The starting design is a 68-residue, three-helix minibinder whose first and third helices lie against the YcgL domain-containing protein VC_1957.

Target sequence: MLCSIYKSPKKEGTYLYIPKRDDFSQVPDTLKQMFGKPIFVMLVNLEQRRLAQVNVEKVKQSMQEQGFFLQLPPPPENLLEQHKERKARQTP

Starting design: SNLKKFVRTLKAIMKIFAEHLSPKKRKIMKRYARKFLKRLKKNKSKKKRKKIVIEFFDEMYKLLMSQQ

Co-folded model of the target and the binder:
């Protein structure tokens, strides 16, 4: 599954994943307004790429159910947990 | 009605944040959601309902980033 990833200029650490580049039709208007003008980051193949801060299966499920996935920044108390998960995923 | 659309969006926001919030913060989110649902029902204007939903997201984003 290919998806296009965009960065929010309004909400730091917030990213939007959509299945078709520049097709935001499945994103509610209120979320688009909150998110701001999308800044294209990259195209990824979820079958071939591990994402350091997201569960790929949850991304796929959200894409199937809603047509998008919204990645939120990690809360401050979870920064240590995020470090441990990222380190483990990068170790062969 | 347009109310159903905005309620659906507010619930979608709750689902998005639920996985990222501690149990304590999830309780706070639910309390805010009840308050904002009452505001949605009370204000029948599409313009005002849109603003209410955006405010809810902003409050949940602040909650997520808070040190509590």
């Amino acid at each position: 599954m290919l998806c296009s990833i965009y960065k929010s200029p309004k909400k730091e650490g917030t990213y939007l994943y959509i299945p078709k580049r520049d097709d935001f039709s499945q994103v509610p208007d209120t979320l688009k307004q909150m998110f701001g003008k999308p800044i294209f980051v990259m195209l990824v193949n979820l079958e071939q790429r591990r994402l350091a801060q997201v569960n790929v299966e949850k991304v796929k499920q959200s894409m199937q159910e809603q047509g998008f996935f919204l990645q939120l920044p990690p809360p401050p108390e979870n920064l240590l947990e995020q470090h441990k998960e990222r380190k483990a995923r990068q170790t062969p | 009605s347009n109310l159903k659309k905005f309620v659906r969006t507010l619930k979608a926001i709750m689902k998005i944040f639920a996985e990222h919030l501690s149990p304590k913060k999830r309780k706070i989110m639910k309390r805010y959601a009840r308050k904002f649902l009452k505001r949605l029902k009370k204000n029948k204007s599409k313009k005002k309902r849109k603003k209410i939903v955006i405010e809810f997201f902003d409050e949940m984003y602040k909650l997520l980033m808070s040190q509590q």

The binder covers a hydrophobic surface formed by the target's Leu31, Met34, Leu70 and Leu72, reaching target Thr30 on one side and a proline-rich loop on the other. All structures and binding effects here are computed, not measured.

Trial 1 is p.Tyr61Met. In helix 3, this tyrosine touches target Lys11 and Pro73 and hydrogen-bonds to the target's Glu12 backbone. What is the expected affinity change?

Result: None to speak of, so the starting design remains the baseline, the best design so far. Methionine keeps only target Pro73, suggesting that the hydrogen bond is dispensable.

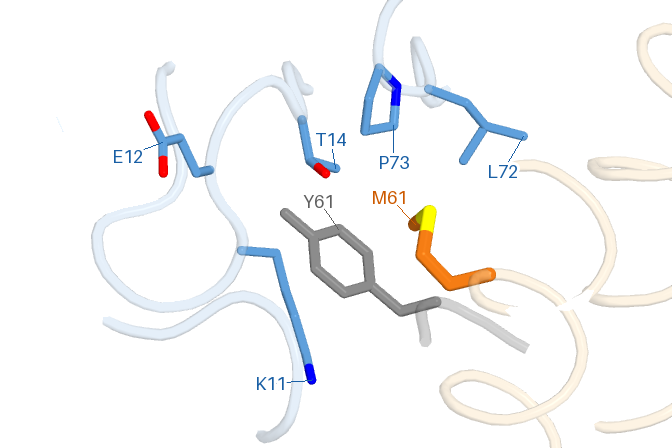
The p.Tyr61Met edit, old side chain gray and new orange, with target residues including Lys11, Glu12 and Pro73 in blue. Dashes in these pictures mark polar contacts in a single prediction; the text counts only contacts that most of the models share.

Trial 2, p.Leu64Met, changes a helix 3 leucine resting on target Leu72 and Pro73. In what direction, if any, would binding move?

Result: Predicted binding stays put, as does the baseline. Methionine also reaches target Pro75, but seems an equivalent hydrophobic filler.

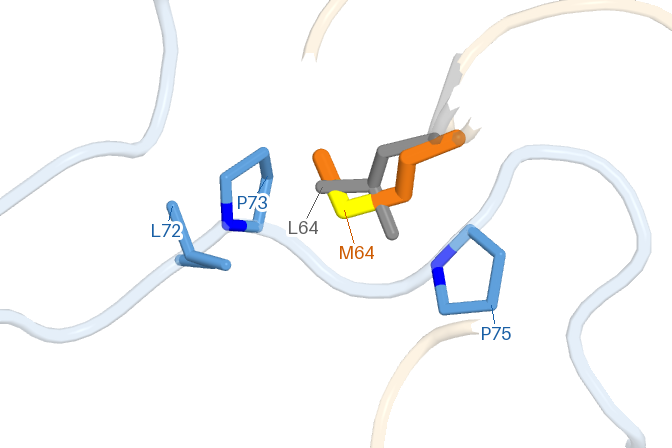
The p.Leu64Met edit beside target Leu72, Pro73 and Pro75.

Trial 3 is p.Ile13Arg + p.Lys50Thr + p.Leu64Tyr. Binder Ile13, in helix 1, meets target Leu31; in helix 3, the lysine meets target Thr30, and the leucine target Leu72 and Pro73. Is binding better or worse than the baseline's?

Result: Worse, by prediction, with no reliable placement on the target. Burying arginine's charge against a leucine could be costly, though no edit is isolated.

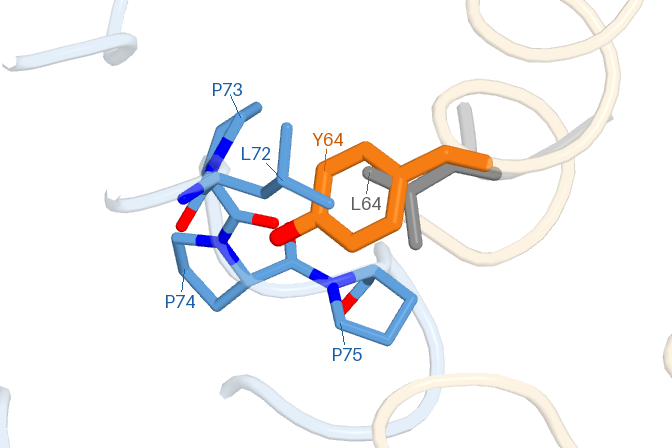
The p.Leu64Tyr edit, overlaid on the earlier pose, with target Leu72 through Pro75.

Trial 4 is p.Thr9Leu + p.Ile54Trp. The helix 1 threonine grazes target Pro28 and Thr30, while the helix 3 isoleucine sits against target Thr30 and Gln33. What should this do to binding strength?

Result: Probably weaken it, the prediction says. The bound arrangement is uncertain; perhaps tryptophan is too bulky here.

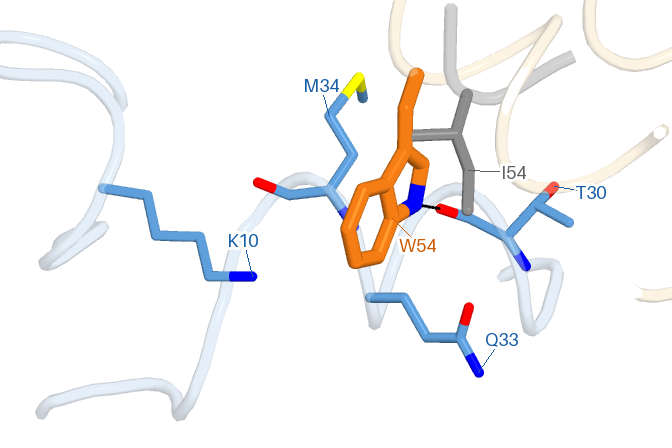
The p.Ile54Trp edit near target Thr30, Gln33 and Met34.

Trial 5, p.Lys50Met, replaces the helix 3 lysine lying against target Thr30. Does it reduce affinity?

Result: No, predicted affinity increases, making this the baseline. The contact is unchanged, but methionine may cover threonine's methyl group without the cost of partly burying a charge.

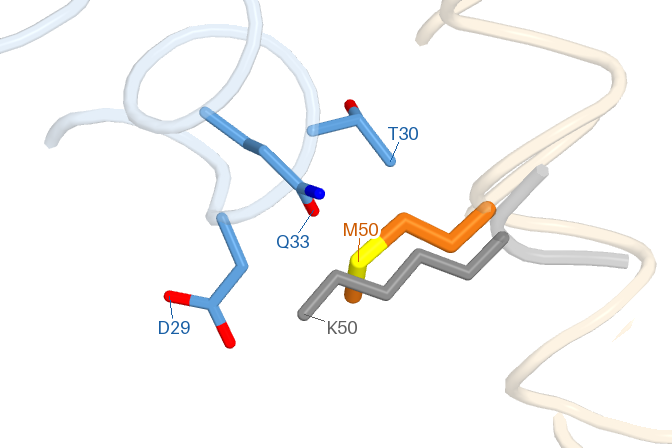
The p.Lys50Met edit with target Asp29, Thr30 and Gln33.

Trial 6 is p.Ile54Ala + p.Tyr61Phe. The isoleucine contacts target Thr30 and Gln33; the tyrosine, target Lys11, Glu12 and Pro73. Would binding be weaker than the baseline's, or stronger?

Result: Weaker, as modelled. Alanine loses steady contact, phenylalanine drops the hydrogen bond, and helix 1 loses packing against target Leu31 and Lys58. Since methionine shed that bond harmlessly, the alanine is the likelier cause.

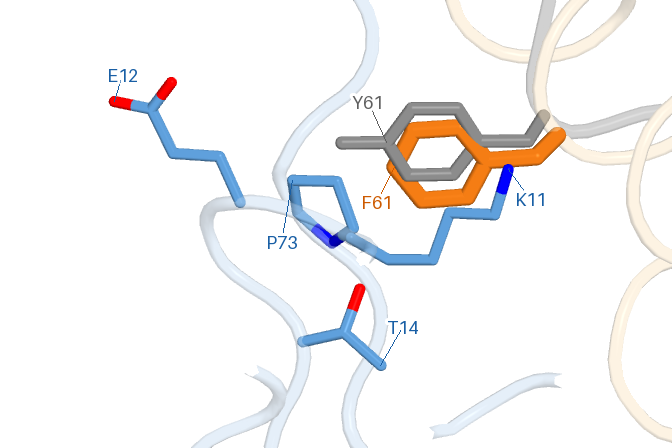
The p.Tyr61Phe edit with target Lys11, Glu12 and Pro73.

Trial 7 is p.Phe17Trp + p.Glu19Leu + p.Leu64Ser. In helix 1, the phenylalanine touches target Leu72 and the glutamate forms a salt bridge with target Lys58. Binder Leu64 now spans target Leu72, Pro73 and Pro75. What affinity change is expected?

Result: A large predicted decrease, with no dependable binding geometry. Removing a charge pair and a hydrophobic side chain while enlarging a ring may disturb too much at once.

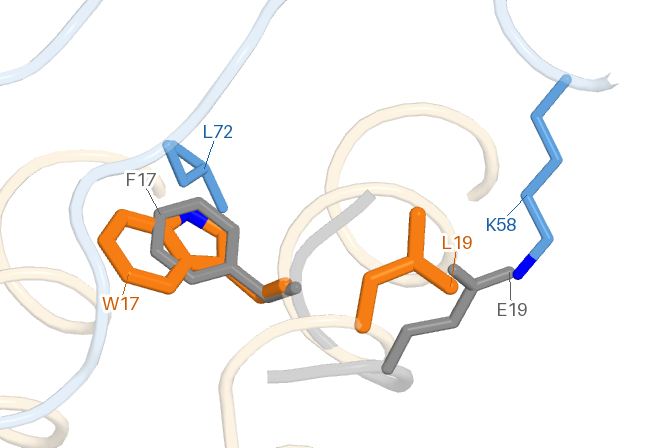
The p.Phe17Trp + p.Glu19Leu edits, overlaid on the earlier pose, with target Lys58 and Leu72.

Trial 8, p.Thr9Glu, changes the threonine that brushes target Pro28 and Thr30. Which way, if any, would binding move?

Result: Upward in the prediction, and the edit is kept. Glutamate packs against both residues and hydrogen-bonds to target Thr30's side chain and backbone, while binder Lys5 gains a salt bridge with target Asp29. These gains apparently outweigh repulsion between the glutamate and that aspartate.

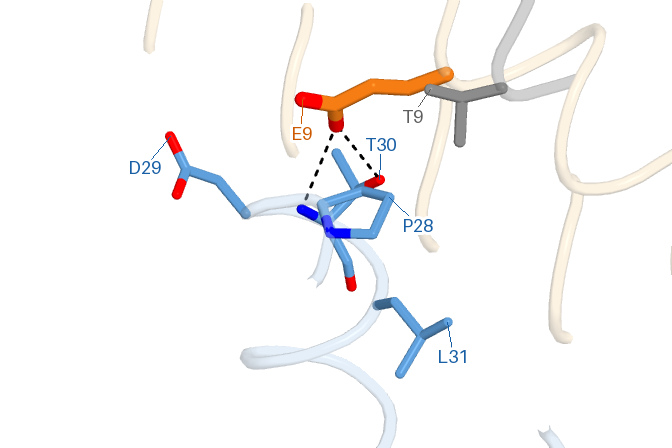
The p.Thr9Glu edit with target Pro28 through Leu31.

Trial 9 is p.Ile54Glu + p.Leu64Ile + p.Met65Tyr, all in helix 3. The old isoleucine touches target Thr30 and Gln33; the leucine, target Leu72, Pro73 and Pro75; the methionine, target Pro73. Does binding end up better or worse?

Result: Worse, as computed, although glutamate pairs with target Lys10 and tyrosine hydrogen-bonds to the target's Pro73 backbone. Binder Ile64 only skims the surface, binder Phe57 leaves target Leu31, and binder Lys15 loses its salt bridge with target Glu65. The new bonds may not repay those losses.

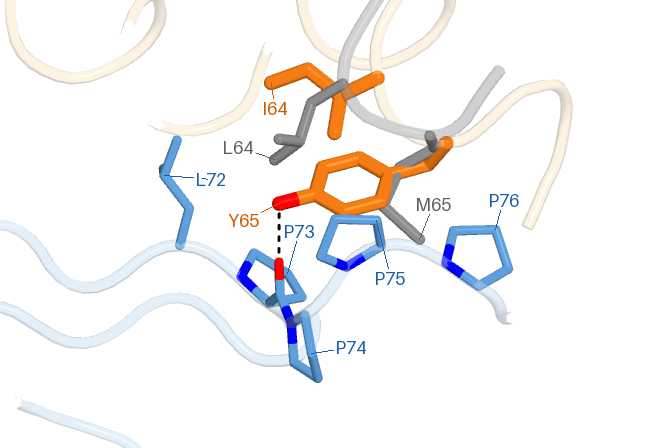
The p.Leu64Ile + p.Met65Tyr edits along target Leu72 through Pro76.

Trial 10 is p.Leu21Pro + p.Leu64Ile. Binder Leu21 sits in a loop without lasting target contact; binder Leu64 covers target Leu72, Pro73 and Pro75. What would you expect for binding strength?

Result: A predicted weakening. Isoleucine again makes only glancing contact, and binder His20 shifts from target Leu72 to Pro75. Branching near the backbone may fit poorly at position 64, though the proline could also distort its loop.

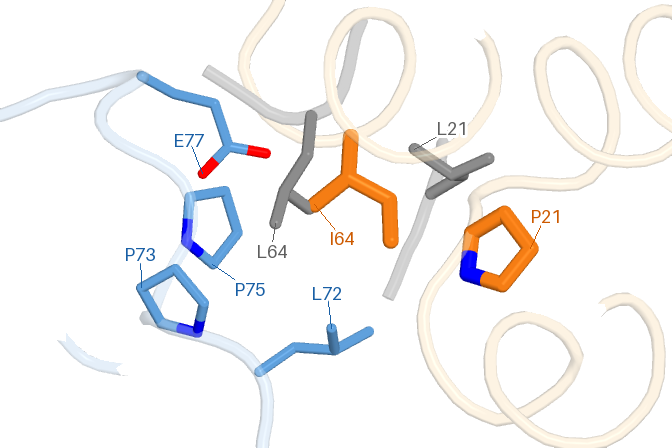
The p.Leu21Pro + p.Leu64Ile edits with target Leu72, Pro73, Pro75 and Glu77.

Trial 11, p.Glu9Tyr + p.Tyr61Glu, replaces the glutamate bonded to target Thr30 and the tyrosine against target Lys11 and Pro73. Does affinity fall?

Result: Yes, predicted affinity falls sharply, and the binder cannot be placed with confidence. Plausibly, position 9 loses its hydrogen bonds while position 61 puts charge against a nonpolar proline.

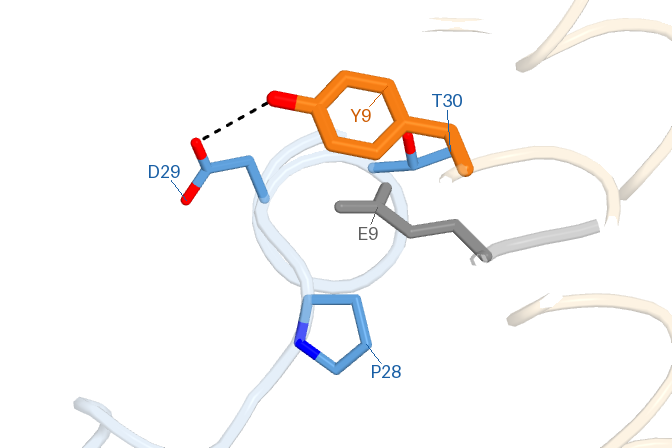
The p.Glu9Tyr edit beside target Pro28, Asp29 and Thr30.

Trial 12 is p.Phe6Met + p.Ala12Leu + p.Lys30Glu. In helix 1, the phenylalanine touches target Thr30; neither the nearby alanine nor the helix 2 lysine has a steady target partner. Would this variant bind more weakly or more strongly?

Result: More strongly, by prediction, and all three edits enter the baseline. Methionine retains target Thr30, leucine reaches target Phe68, and glutamate stays out of contact. Covering that aromatic ring is an appealing explanation, but the credit cannot be separated.

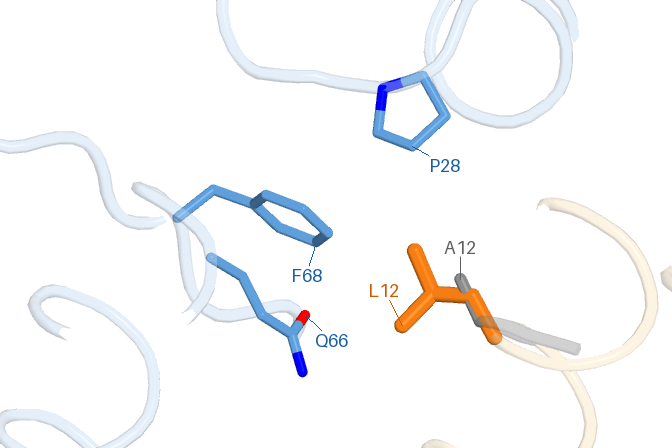
The p.Ala12Leu edit with target Pro28, Gln66 and Phe68.

Trial 13 is p.Phe57Val + p.Asp58Pro, in helix 3. The phenylalanine nestles against target Leu31, Met34 and Leu70, and the aspartate pairs with target Lys11. How is affinity expected to change?

Result: It decreases in the prediction. Valine retains only target Met34 and the salt bridge disappears, while contacts elsewhere are both gained and lost. Valine probably underfills the patch, and proline may disrupt the helix.

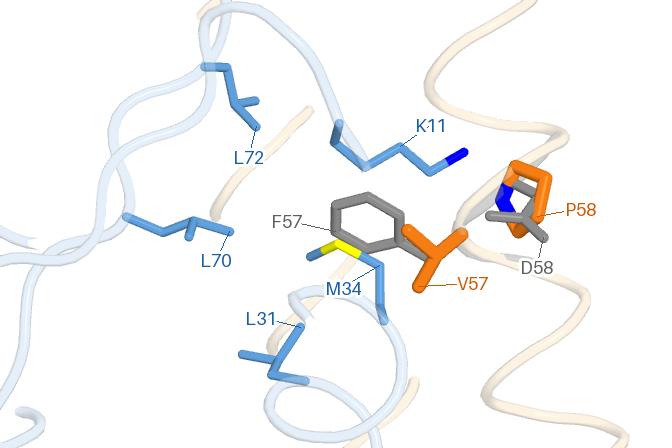
The p.Phe57Val + p.Asp58Pro edits with target Lys11, Leu31, Met34 and Leu70.

Trial 14, p.Lys38Arg, changes a helix 2 lysine away from the interface. In which direction, if any, does binding go?

Result: Computed binding holds about level, and the baseline stands. Arginine keeps the charge and likewise finds no target partner.

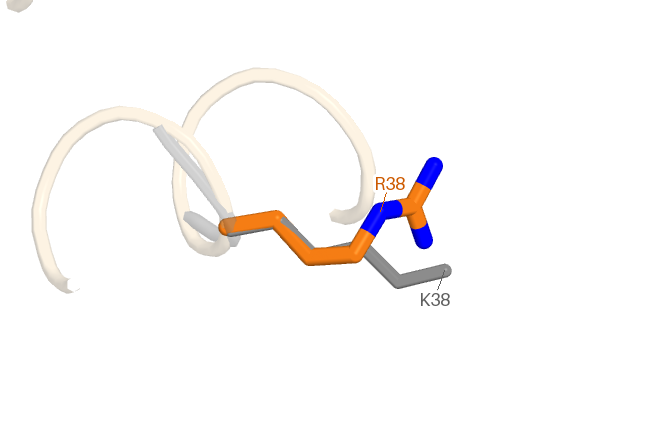
The p.Lys38Arg edit, with no target residue close enough to draw.

Trial 15, p.Lys62Ala, shortens a helix 3 lysine that has no stable target contact. Is binding left better or worse?

Result: Neither; predicted binding is about equal, so the edit is not kept. Alanine also stays clear of the target and presumably preserves the helix.

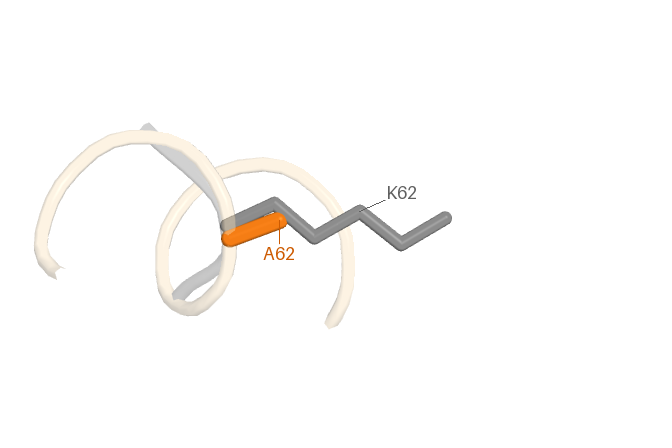
The p.Lys62Ala edit, with no target residue near enough to show.

Trial 16 is p.Glu9Gln + p.Gln68Met. The glutamate touches target Pro28 and hydrogen-bonds to target Thr30, close to the target's negative Asp29. The binder's terminal glutamine makes no lasting contact. Do these edits reduce affinity?

Result: No, predicted affinity rises, and both are kept. Binder Gln9 preserves the hydrogen bonds and packs against target Pro28 and Thr30, while the methionine remains unengaged. Relief of charge repulsion is the likely reason, although neither edit is tested alone.

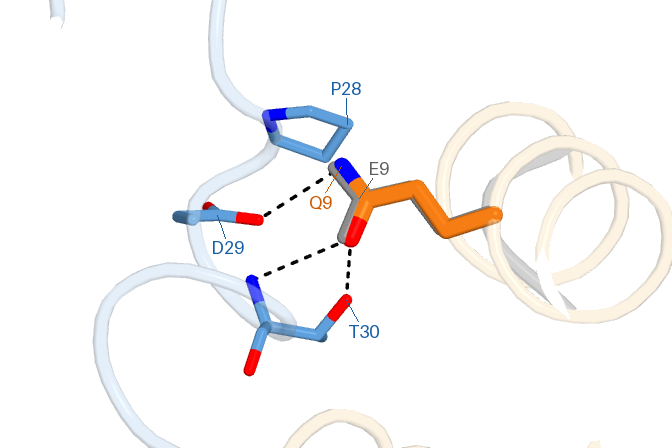
The p.Glu9Gln edit with target Pro28, Asp29 and Thr30.

That variant is the overall best, predicted to bind far better than the start and with a confidently modelled interface. It carries p.Phe6Met + p.Thr9Gln + p.Ala12Leu + p.Lys30Glu + p.Lys50Met + p.Gln68Met.

Final design: SNLKKMVRQLKLIMKIFAEHLSPKKRKIMERYARKFLKRLKKNKSKKKRMKIVIEFFDEMYKLLMSQM

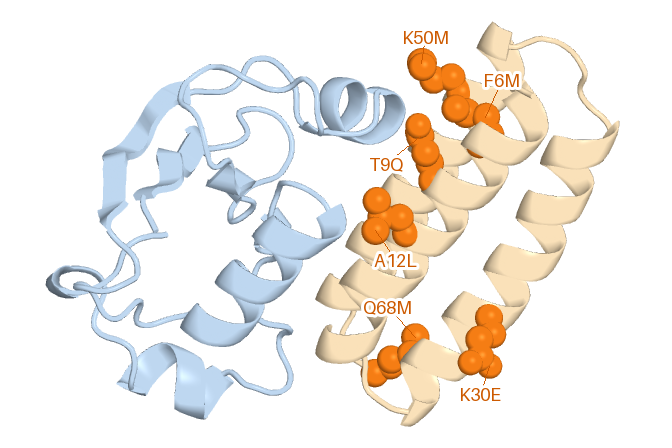
The whole final complex, target pale blue and binder pale orange, with side chains that differ from the start as orange spheres.

What does this target want? The predictions favor a hydrophobic center, with binder Ile13, Ile16, Phe17 and Phe57 covering target Leu31, Met34, Leu70 and Leu72, perhaps extended by binder Leu12 on target Phe68. Around target Thr30, they favor methionine at binder position 50, isoleucine at 54 and a long hydrogen-bonding side chain at 9, probably best uncharged. Along the target's proline-rich loop, binder position 61 accepts tyrosine or methionine, and 64 leucine or methionine.

At the rim, the favored design pairs binder Lys5, Lys15, Glu19, Lys25 and Asp58 with target Asp29, Glu65, Lys58, Glu77 and Lys11, respectively. The edits at binder positions 38 and 62, off the interface, make little predicted difference.

The warnings come from combined edits and are therefore less certain. The predictions disfavor charged or small polar residues at the binder's hydrophobic contacts, shrinking positions 54 or 57, tryptophan at 54, bulky hydrophobic residues at 9, isoleucine at 64, and proline within helix 3.